# Substitutions in a minibinder for methylglyoxal synthase

The target is methylglyoxal synthase: MKIALIAHDKKKDDMVSFAYAYKPIFEQHELFATGTTGLRVMEATGLAVTRYQSGPLGGDQEIGAMIAKNALDMVIFFRDPLTAQPHEPDVNALLRLCDVYAIPLATNMASAEMLMHALNRGDLDYRKFRK

The starting minibinder is: GRDEREFDRIVEELERMFEDPEDREEFRRLAREVRREAARNPDLMREVVRILKANLPMAEELRRPGLYEEVVEFVLSSFRKLARKLRRLSQ

Modelled complex:
Amino acid sequence: MKIALIAHDKKKDDMVSFAYAYKPIFEQHELFATGTTGLRVMEATGLAVTRYQSGPLGGDQEIGAMIAKNALDMVIFFRDPLTAQPHEPDVNALLRLCDVYAIPLATNMASAEMLMHALNRGDLDYRKFRK
Amino acid sequence: GRDEREFDRIVEELERMFEDPEDREEFRRLAREVRREAARNPDLMREVVRILKANLPMAEELRRPGLYEEVVEFVLSSFRKLARKLRRLSQ
Repeated sequence: MKIALIAHDKKKDDMVSFAYAYKPIFEQHELFATGTTGLRVMEATGLAVTRYQSGPLGGDQEIGAMIAKNALDMVIFFRDPLTAQPHEPDVNALLRLCDVYAIPLATNMASAEMLMHALNRGDLDYRKFRK
Repeated sequence: GRDEREFDRIVEELERMFEDPEDREEFRRLAREVRREAARNPDLMREVVRILKANLPMAEELRRPGLYEEVVEFVLSSFRKLARKLRRLSQ
């Protein structure tokens, strides 16, 4: 399964801890991440992560492009819920595109844990036949 | 060069998504600013094109009559962010 890991700045520590806790499951799958999040996950866990480059102008739009192409099986996106980000166009676009392709999406730790257990049971295997 | 031609091609595609004349004029203004600022350095133009190439598939999938405001805000927000970052780097 192809899994994207995205975290807002205040949630990057949580993402790293999550990846460490679920390393035995993550090892069995292809991981994609934004540059800083990916680097920190790799350094903390030794997991193989495909990182998209960060440039001086940003570097996280490539995961959105993968979602738009239905190239992912799961997205874990730890977002900061306590800012006025409900109107953030980038986040809204990402969420809607996950819905378009029925890509399982978790936006917090509790939801992500439920998705990891479902993944480990094989509950997402149906996606191999619906692409 | 090649990056400038690709920039212009992507901007032309995105411009067609704007139905409201005021939104289209704002987009044109932002696109001109981004082009001008990015043209100062070939590495910056390459970075802009990379970002736009990633944004285009997202905008295309959002291009639905009921989602007009969402796609417009996605594209305008992207270009506003690019313009701000390029202004900082040009100093």

All structures and binding effects described here are computed, not measured.

## 1. F74M

F74, in binder helix 4, rests against target D90 and A93. The sequence containing F74M is predicted to bind far more loosely, so the starting sequence remains the working design. The variant cannot be placed reliably on the target. Flexible methionine may be a poor replacement for a broad, rigid ring here.

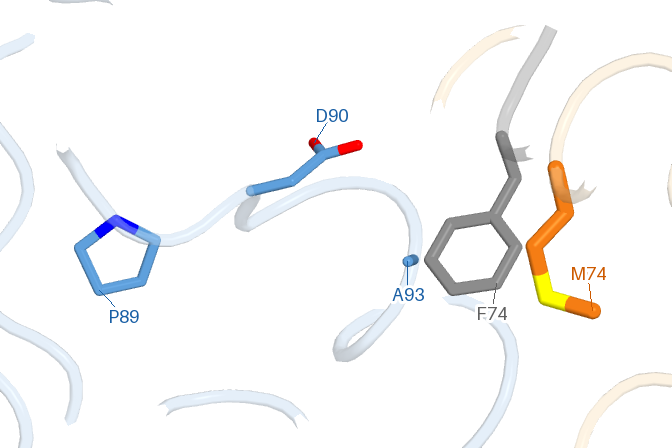
F74M, with the old side chain in gray, the new one in orange, and target P89, D90 and A93 in blue. Throughout, dashed lines are the polar contacts of just the one model drawn; a bond that most other predictions lack is treated as absent in the text.

## 2. L44H

L44, in binder helix 3, only grazes target loop residues P56 and L57. The predicted consequence of L44H for complex formation is a gain, and it enters the working design. H44 itself just brushes target L57, so the benefit may be indirect: binder P57, E61 and L89 gain packing against target A65, Y101 and L57, respectively, although binder L82 eases off L57.

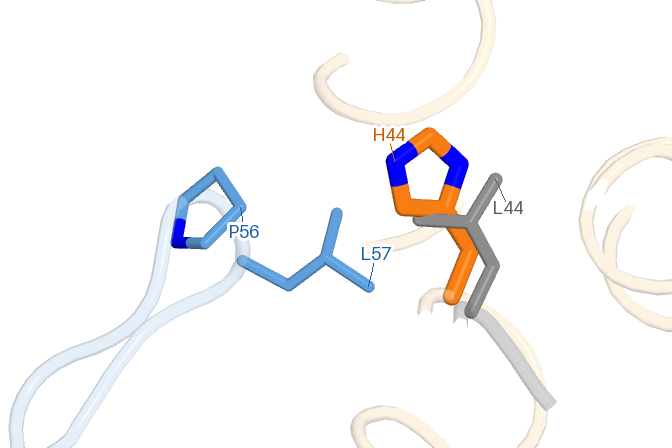
L44H beside target P56 and L57.

## 3. E47Q

E47, in binder helix 3, lies against target G55, P56 and L57 and hydrogen-bonds to the L57 backbone. When E47Q is introduced, predicted binding is essentially unchanged, and E47 stays. Glutamine keeps the packing on P56 and L57 without the hydrogen bond, suggesting that neither that bond nor the charge is essential.

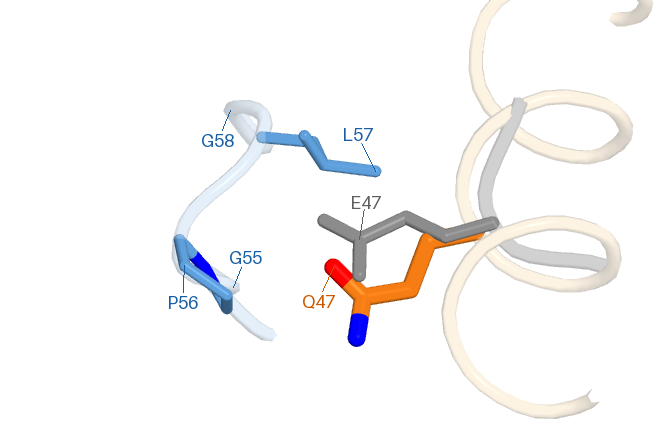
E47Q along the target loop from G55 to G58.

## 4. I51N

I51, in binder helix 3, contacts target L57 and Q61. The sequence containing I51N is predicted to bind more loosely and is set aside. The polar asparagine scarcely reaches either residue, and binder P57 loses contact with target A65. In this setting, packing appears to be given up with nothing in return.

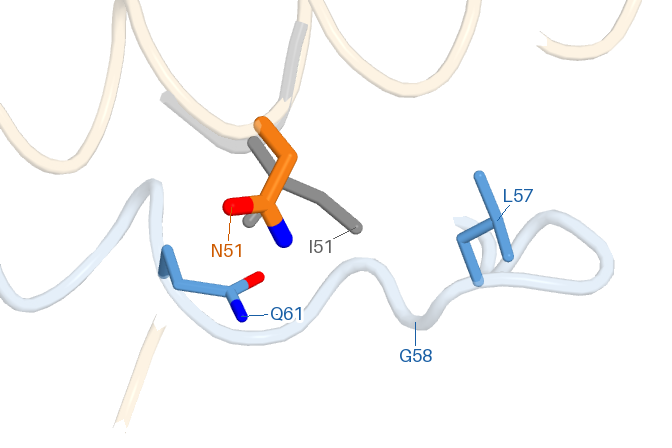
I51N near target L57, G58 and Q61.

## 5. L82T

L82, in binder helix 4, makes only glancing contact with target L57. L82T makes no appreciable difference to predicted complex formation, so leucine stays. Threonine touches L57 just as lightly, and there is probably little interaction here to lose.

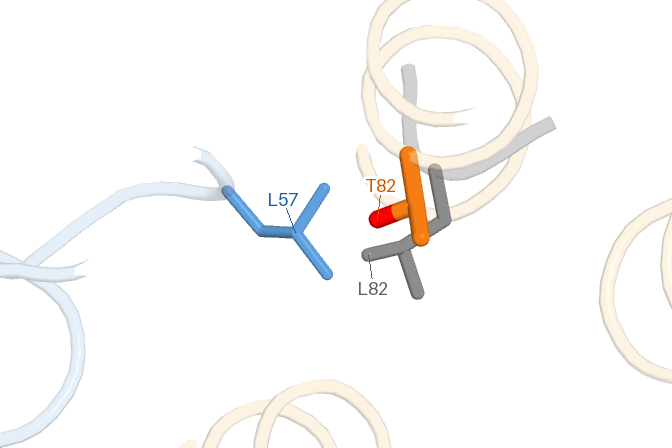
L82T beside target L57.

## 6. N55S/M58I

In binder helix 3, N55 brushes target Q61, while M58 sits against target G64, A93 and L97. When N55S/M58I is introduced, predicted binding improves, and both substitutions are kept. S55 still only brushes Q61, whereas I58 settles on target G64 and A65. Compact, branched isoleucine may suit the helix surface left open by these small residues, but the effects of the two substitutions cannot be separated.

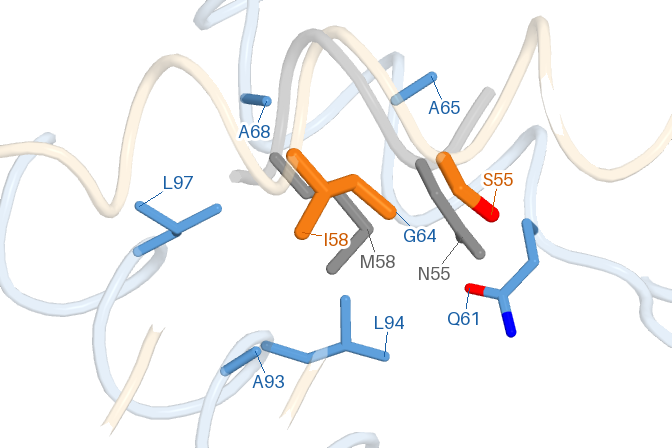
N55S/M58I with target residues including Q61, G64, A65, A93 and L97.

## 7. E61A

E61, in binder helix 3, contacts target A68 and L97 and hydrogen-bonds to target Y101. The sequence containing E61A is predicted to bind more tightly and becomes the working design. Alanine keeps both nonpolar contacts without the hydrogen bond, and binder L82 regains its packing against target L57. A small, helix-favoring residue probably avoids the cost of stripping water from a carboxylate beside a hydrophobic patch.

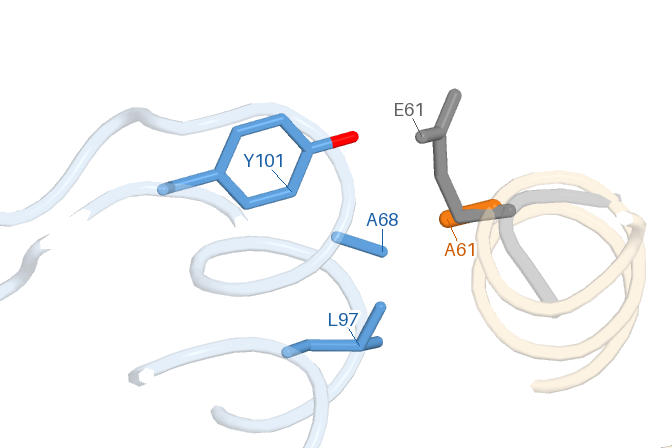
E61A among target A68, L97 and Y101.

## 8. I51D/K85F

Binder I51 and K85, in helices 3 and 4, both touch target L57, and K85 also hydrogen-bonds to its backbone. The computed effect of I51D/K85F on complex formation is negligible, and neither is kept. D51 contacts target G55 and L57 and bonds to the L57 backbone, while F85 meets target P56. Binder helix 4 gains other contacts with this loop as binder E47 loses some, so the changes may cancel.

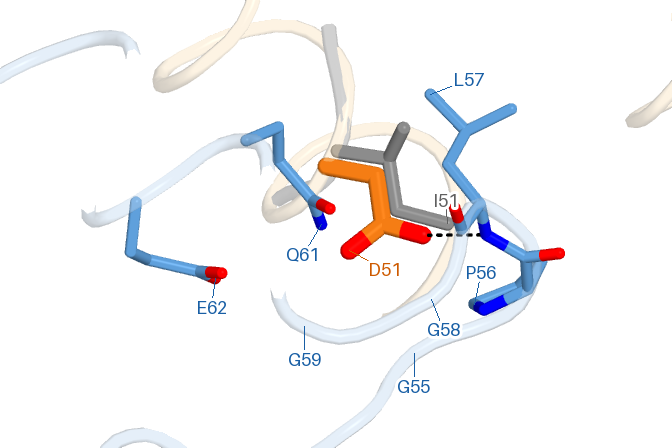
I51D near target residues including G55, P56, L57 and Q61.

## 9. R64F

R64, in the loop between binder helices 3 and 4, leans on target V100. When R64F is introduced, predicted binding weakens, so arginine stays. Phenylalanine still reaches V100, but binder L62 loses contact with target R96. The rigid ring may disturb neighboring packing that a flexible chain accommodates.

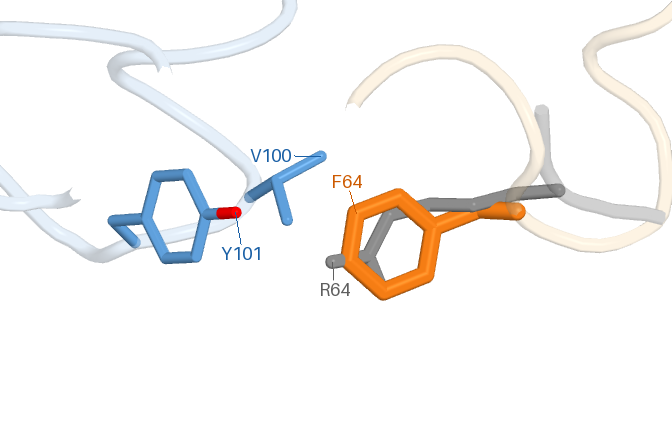
R64F beside target V100 and Y101.

## 10. R64M

Binder R64, resting on target V100, is now replaced by methionine. The sequence containing R64M is predicted to bind with much the same tightness and is not adopted. Methionine preserves the V100 contact. Taken with R64F, this suggests that an unbranched, flexible shape matters more here than positive charge.

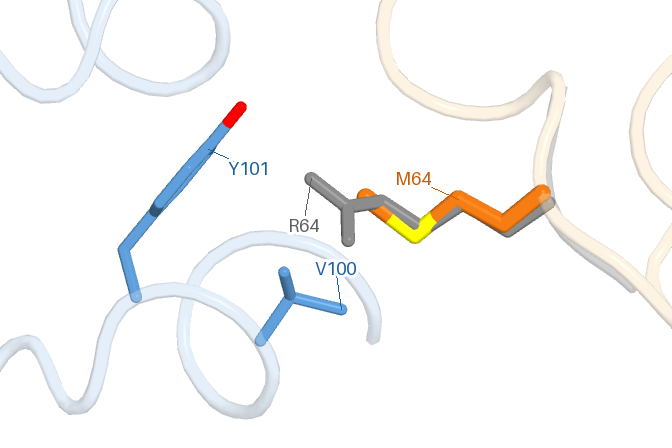
R64M beside target V100 and Y101.

## 11. I51N

In the working design, which has acquired N55S/M58I/E61A since variant 4, binder I51 packs only against target L57. The predicted consequence of I51N for complex formation is now a gain, and it is carried forward. N51 hydrogen-bonds to target D60. Binder H44 gains packing on target L57, binder E47 shifts its hydrogen bond from the target G55 backbone to that of L57, and binder R50 trades a salt bridge with target E62 for a hydrogen bond to Q53.

The intervening substitutions probably let asparagine find a polar partner that it could not reach before. The effect of a substitution depends on the sequence around it.

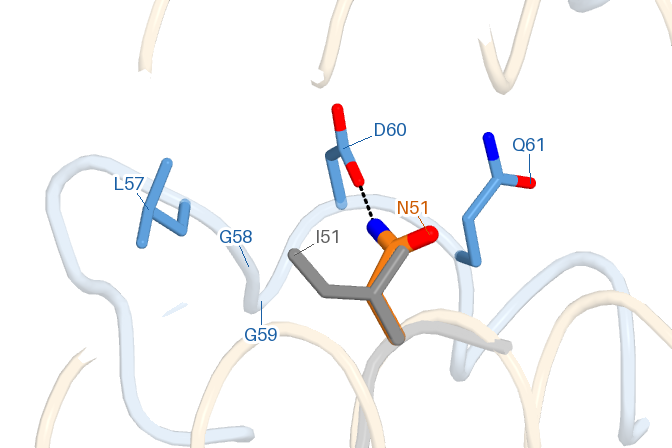
I51N along target residues L57 to Q61, including D60.

## 12. V71M

V71, in binder helix 4, has no persistent contact with the target. When V71M is introduced, modelled binding is essentially unchanged, and valine stays. Methionine finds no steady partner either. Binder I58 and L62 lose some target contacts, at no evident cost.

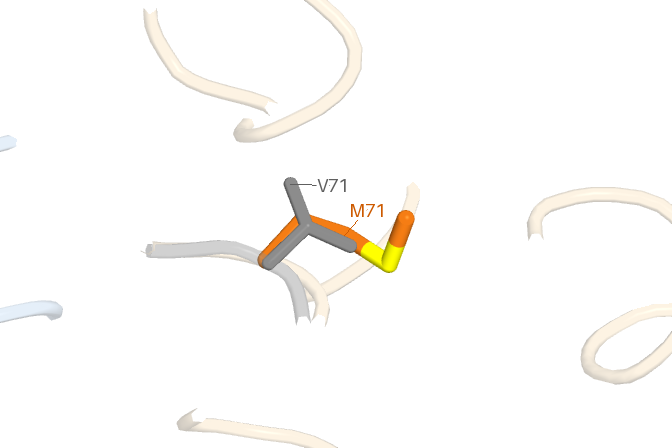
V71M, with no target residue close enough to be drawn.

## 13. E73A

E73, in binder helix 4, lies against target P89. The sequence containing E73A is predicted to bind about as tightly and is not retained. Alanine still touches P89, suggesting that this contact needs only the part of the side chain nearest the backbone.

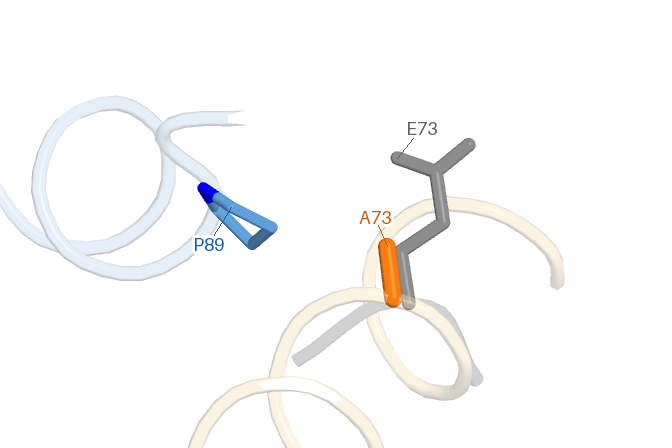
E73A beside target P89.

## 14. E73Q

Binder E73, the neighbor of target P89, next becomes glutamine. E73Q makes no real difference to computed complex formation, so glutamate stays. The P89 contact again survives, and neither charge nor length seems important among the residues tried here.

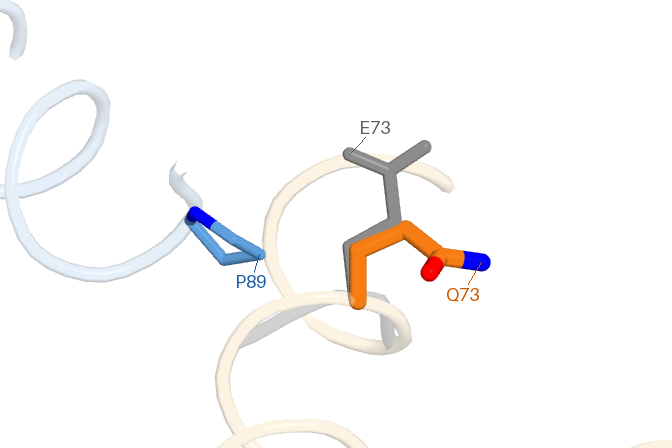
E73Q beside target P89.

## 15. L86Y

L86, in binder helix 4, makes a hydrophobic contact with target L57. When L86Y is introduced, predicted binding is greatly weakened, and leucine stays. Tyrosine has no steady target contact, and binder H44 and E47 lose interactions with target P56 or L57. The larger ring probably cannot fit where leucine does, unsettling the packing around this loop.

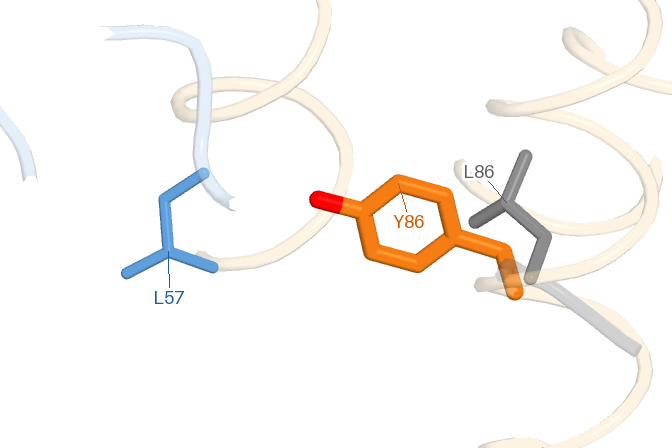
L86Y near target L57.

## 16. L14S/E70D

L14, in binder helix 1, has no lasting target contact, while E70, in helix 4, both packs against target R96 and forms a salt bridge with it. The predicted consequence of L14S/E70D for complex formation is a loss, and the pair is dropped. The shorter aspartate keeps the salt bridge but loses the packing, and S14 gains no contact. The cause could be the reduced reach at position 70, an effect of serine on the binder's fold, or both.

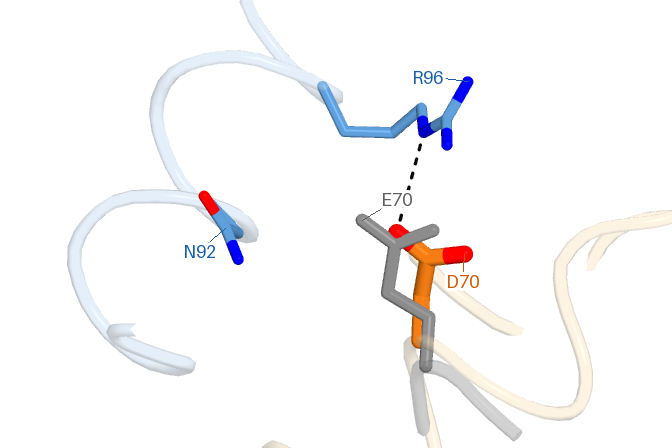
E70D near target N92 and R96.

## 17. L89K

L89, in binder helix 4, covers target P56 and L57. The sequence containing L89K is predicted to bind more loosely, so leucine stays. Lysine touches the same residues, but binder R50 and N51 lose their hydrogen bonds to target Q53 and D60. A charged side chain is probably a poorer match for this nonpolar pair.

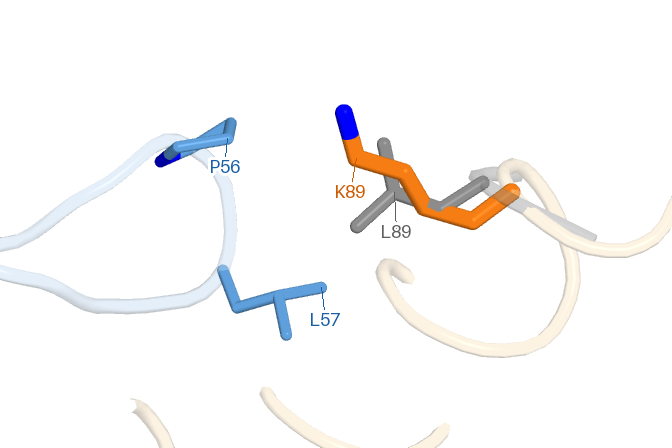
L89K beside target P56 and L57.

## 18. L86A

Binder L86, which sits against target L57, is now shortened to alanine. The computed effect of L86A on complex formation is a loss, and it is not kept. Alanine makes no steady target contact, and binder H44 and E47 lose the same interactions as with tyrosine. New polar contacts from binder R50 and S55 apparently do not compensate. Since both a larger and a smaller residue fare worse, leucine's size and shape seem to matter.

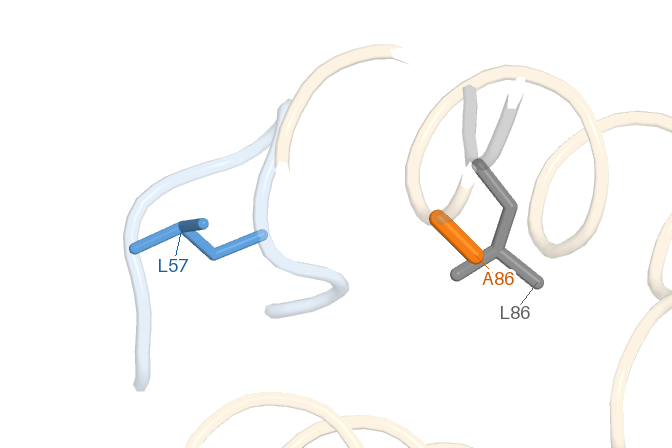
L86A near target L57.

## 19. E47I

Binder E47 rests on target P56 and L57 and hydrogen-bonds to the L57 backbone. When E47I is introduced, predicted binding weakens, and glutamate stays. Isoleucine keeps only the L57 packing, and binder N51 loses its bond to target D60. Because glutamine is tolerated in variant 3 without the backbone bond, the likelier problem is replacing a long, polar side chain with a branched one that misses P56.

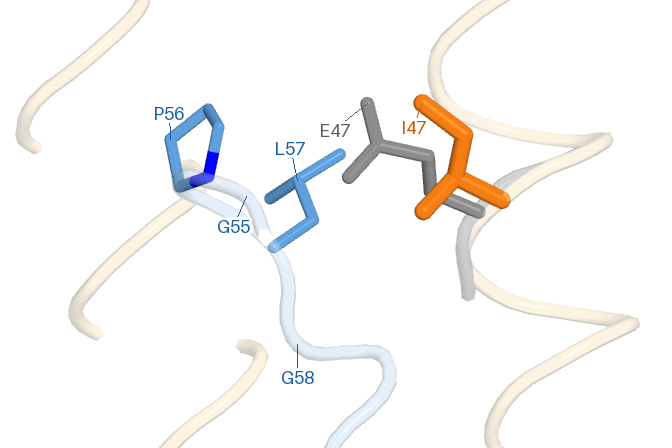
E47I along the target loop from G55 to G58.

## The final design and what the target favors

The best design is variant 11, which carries L44H/I51N/N55S/M58I/E61A. It is predicted to bind far better than the starting design, and its interface is modelled with confidence.

Its sequence is: GRDEREFDRIVEELERMFEDPEDREEFRRLAREVRREAARNPDHMREVVRNLKASLPIAEALRRPGLYEEVVEFVLSSFRKLARKLRRLSQ

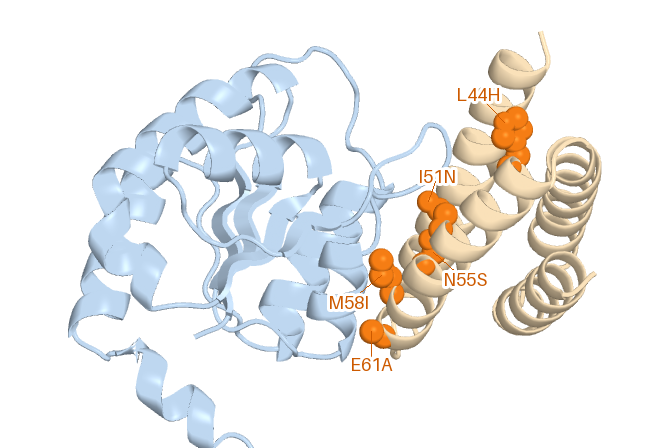
The final complex, with the target in pale blue, the binder in pale orange, and side chains that differ from the start as orange spheres.

Around target P56 and L57, the predictions favor leucines at binder positions 86 and 89, together with histidine at 44 and a long, polar residue at 47. Asparagine at binder position 51 is favored where it can hydrogen-bond to target D60, but isoleucine does better in the setting where that bond is absent.

Along the target helices, the predictions favor keeping the aromatic ring of binder F74 against target D90 and A93, and placing a small, nonpolar residue at binder position 61 against target A68 and L97. Binder I58, facing target G64 and A65, is favored in combination with S55. Binder E70 supplies both packing and a salt bridge to target R96, though its contribution is not tested alone. Binder position 64 suits a flexible chain beside target V100, while positions 71, 73 and 82 tolerate the substitutions tried.

The predictions argue against methionine at binder position 74, tyrosine or alanine at 86, lysine at 89, isoleucine at 47, phenylalanine at 64, and the L14S/E70D pair. The largest predicted losses come at F74 and L86, making these the first residues to preserve.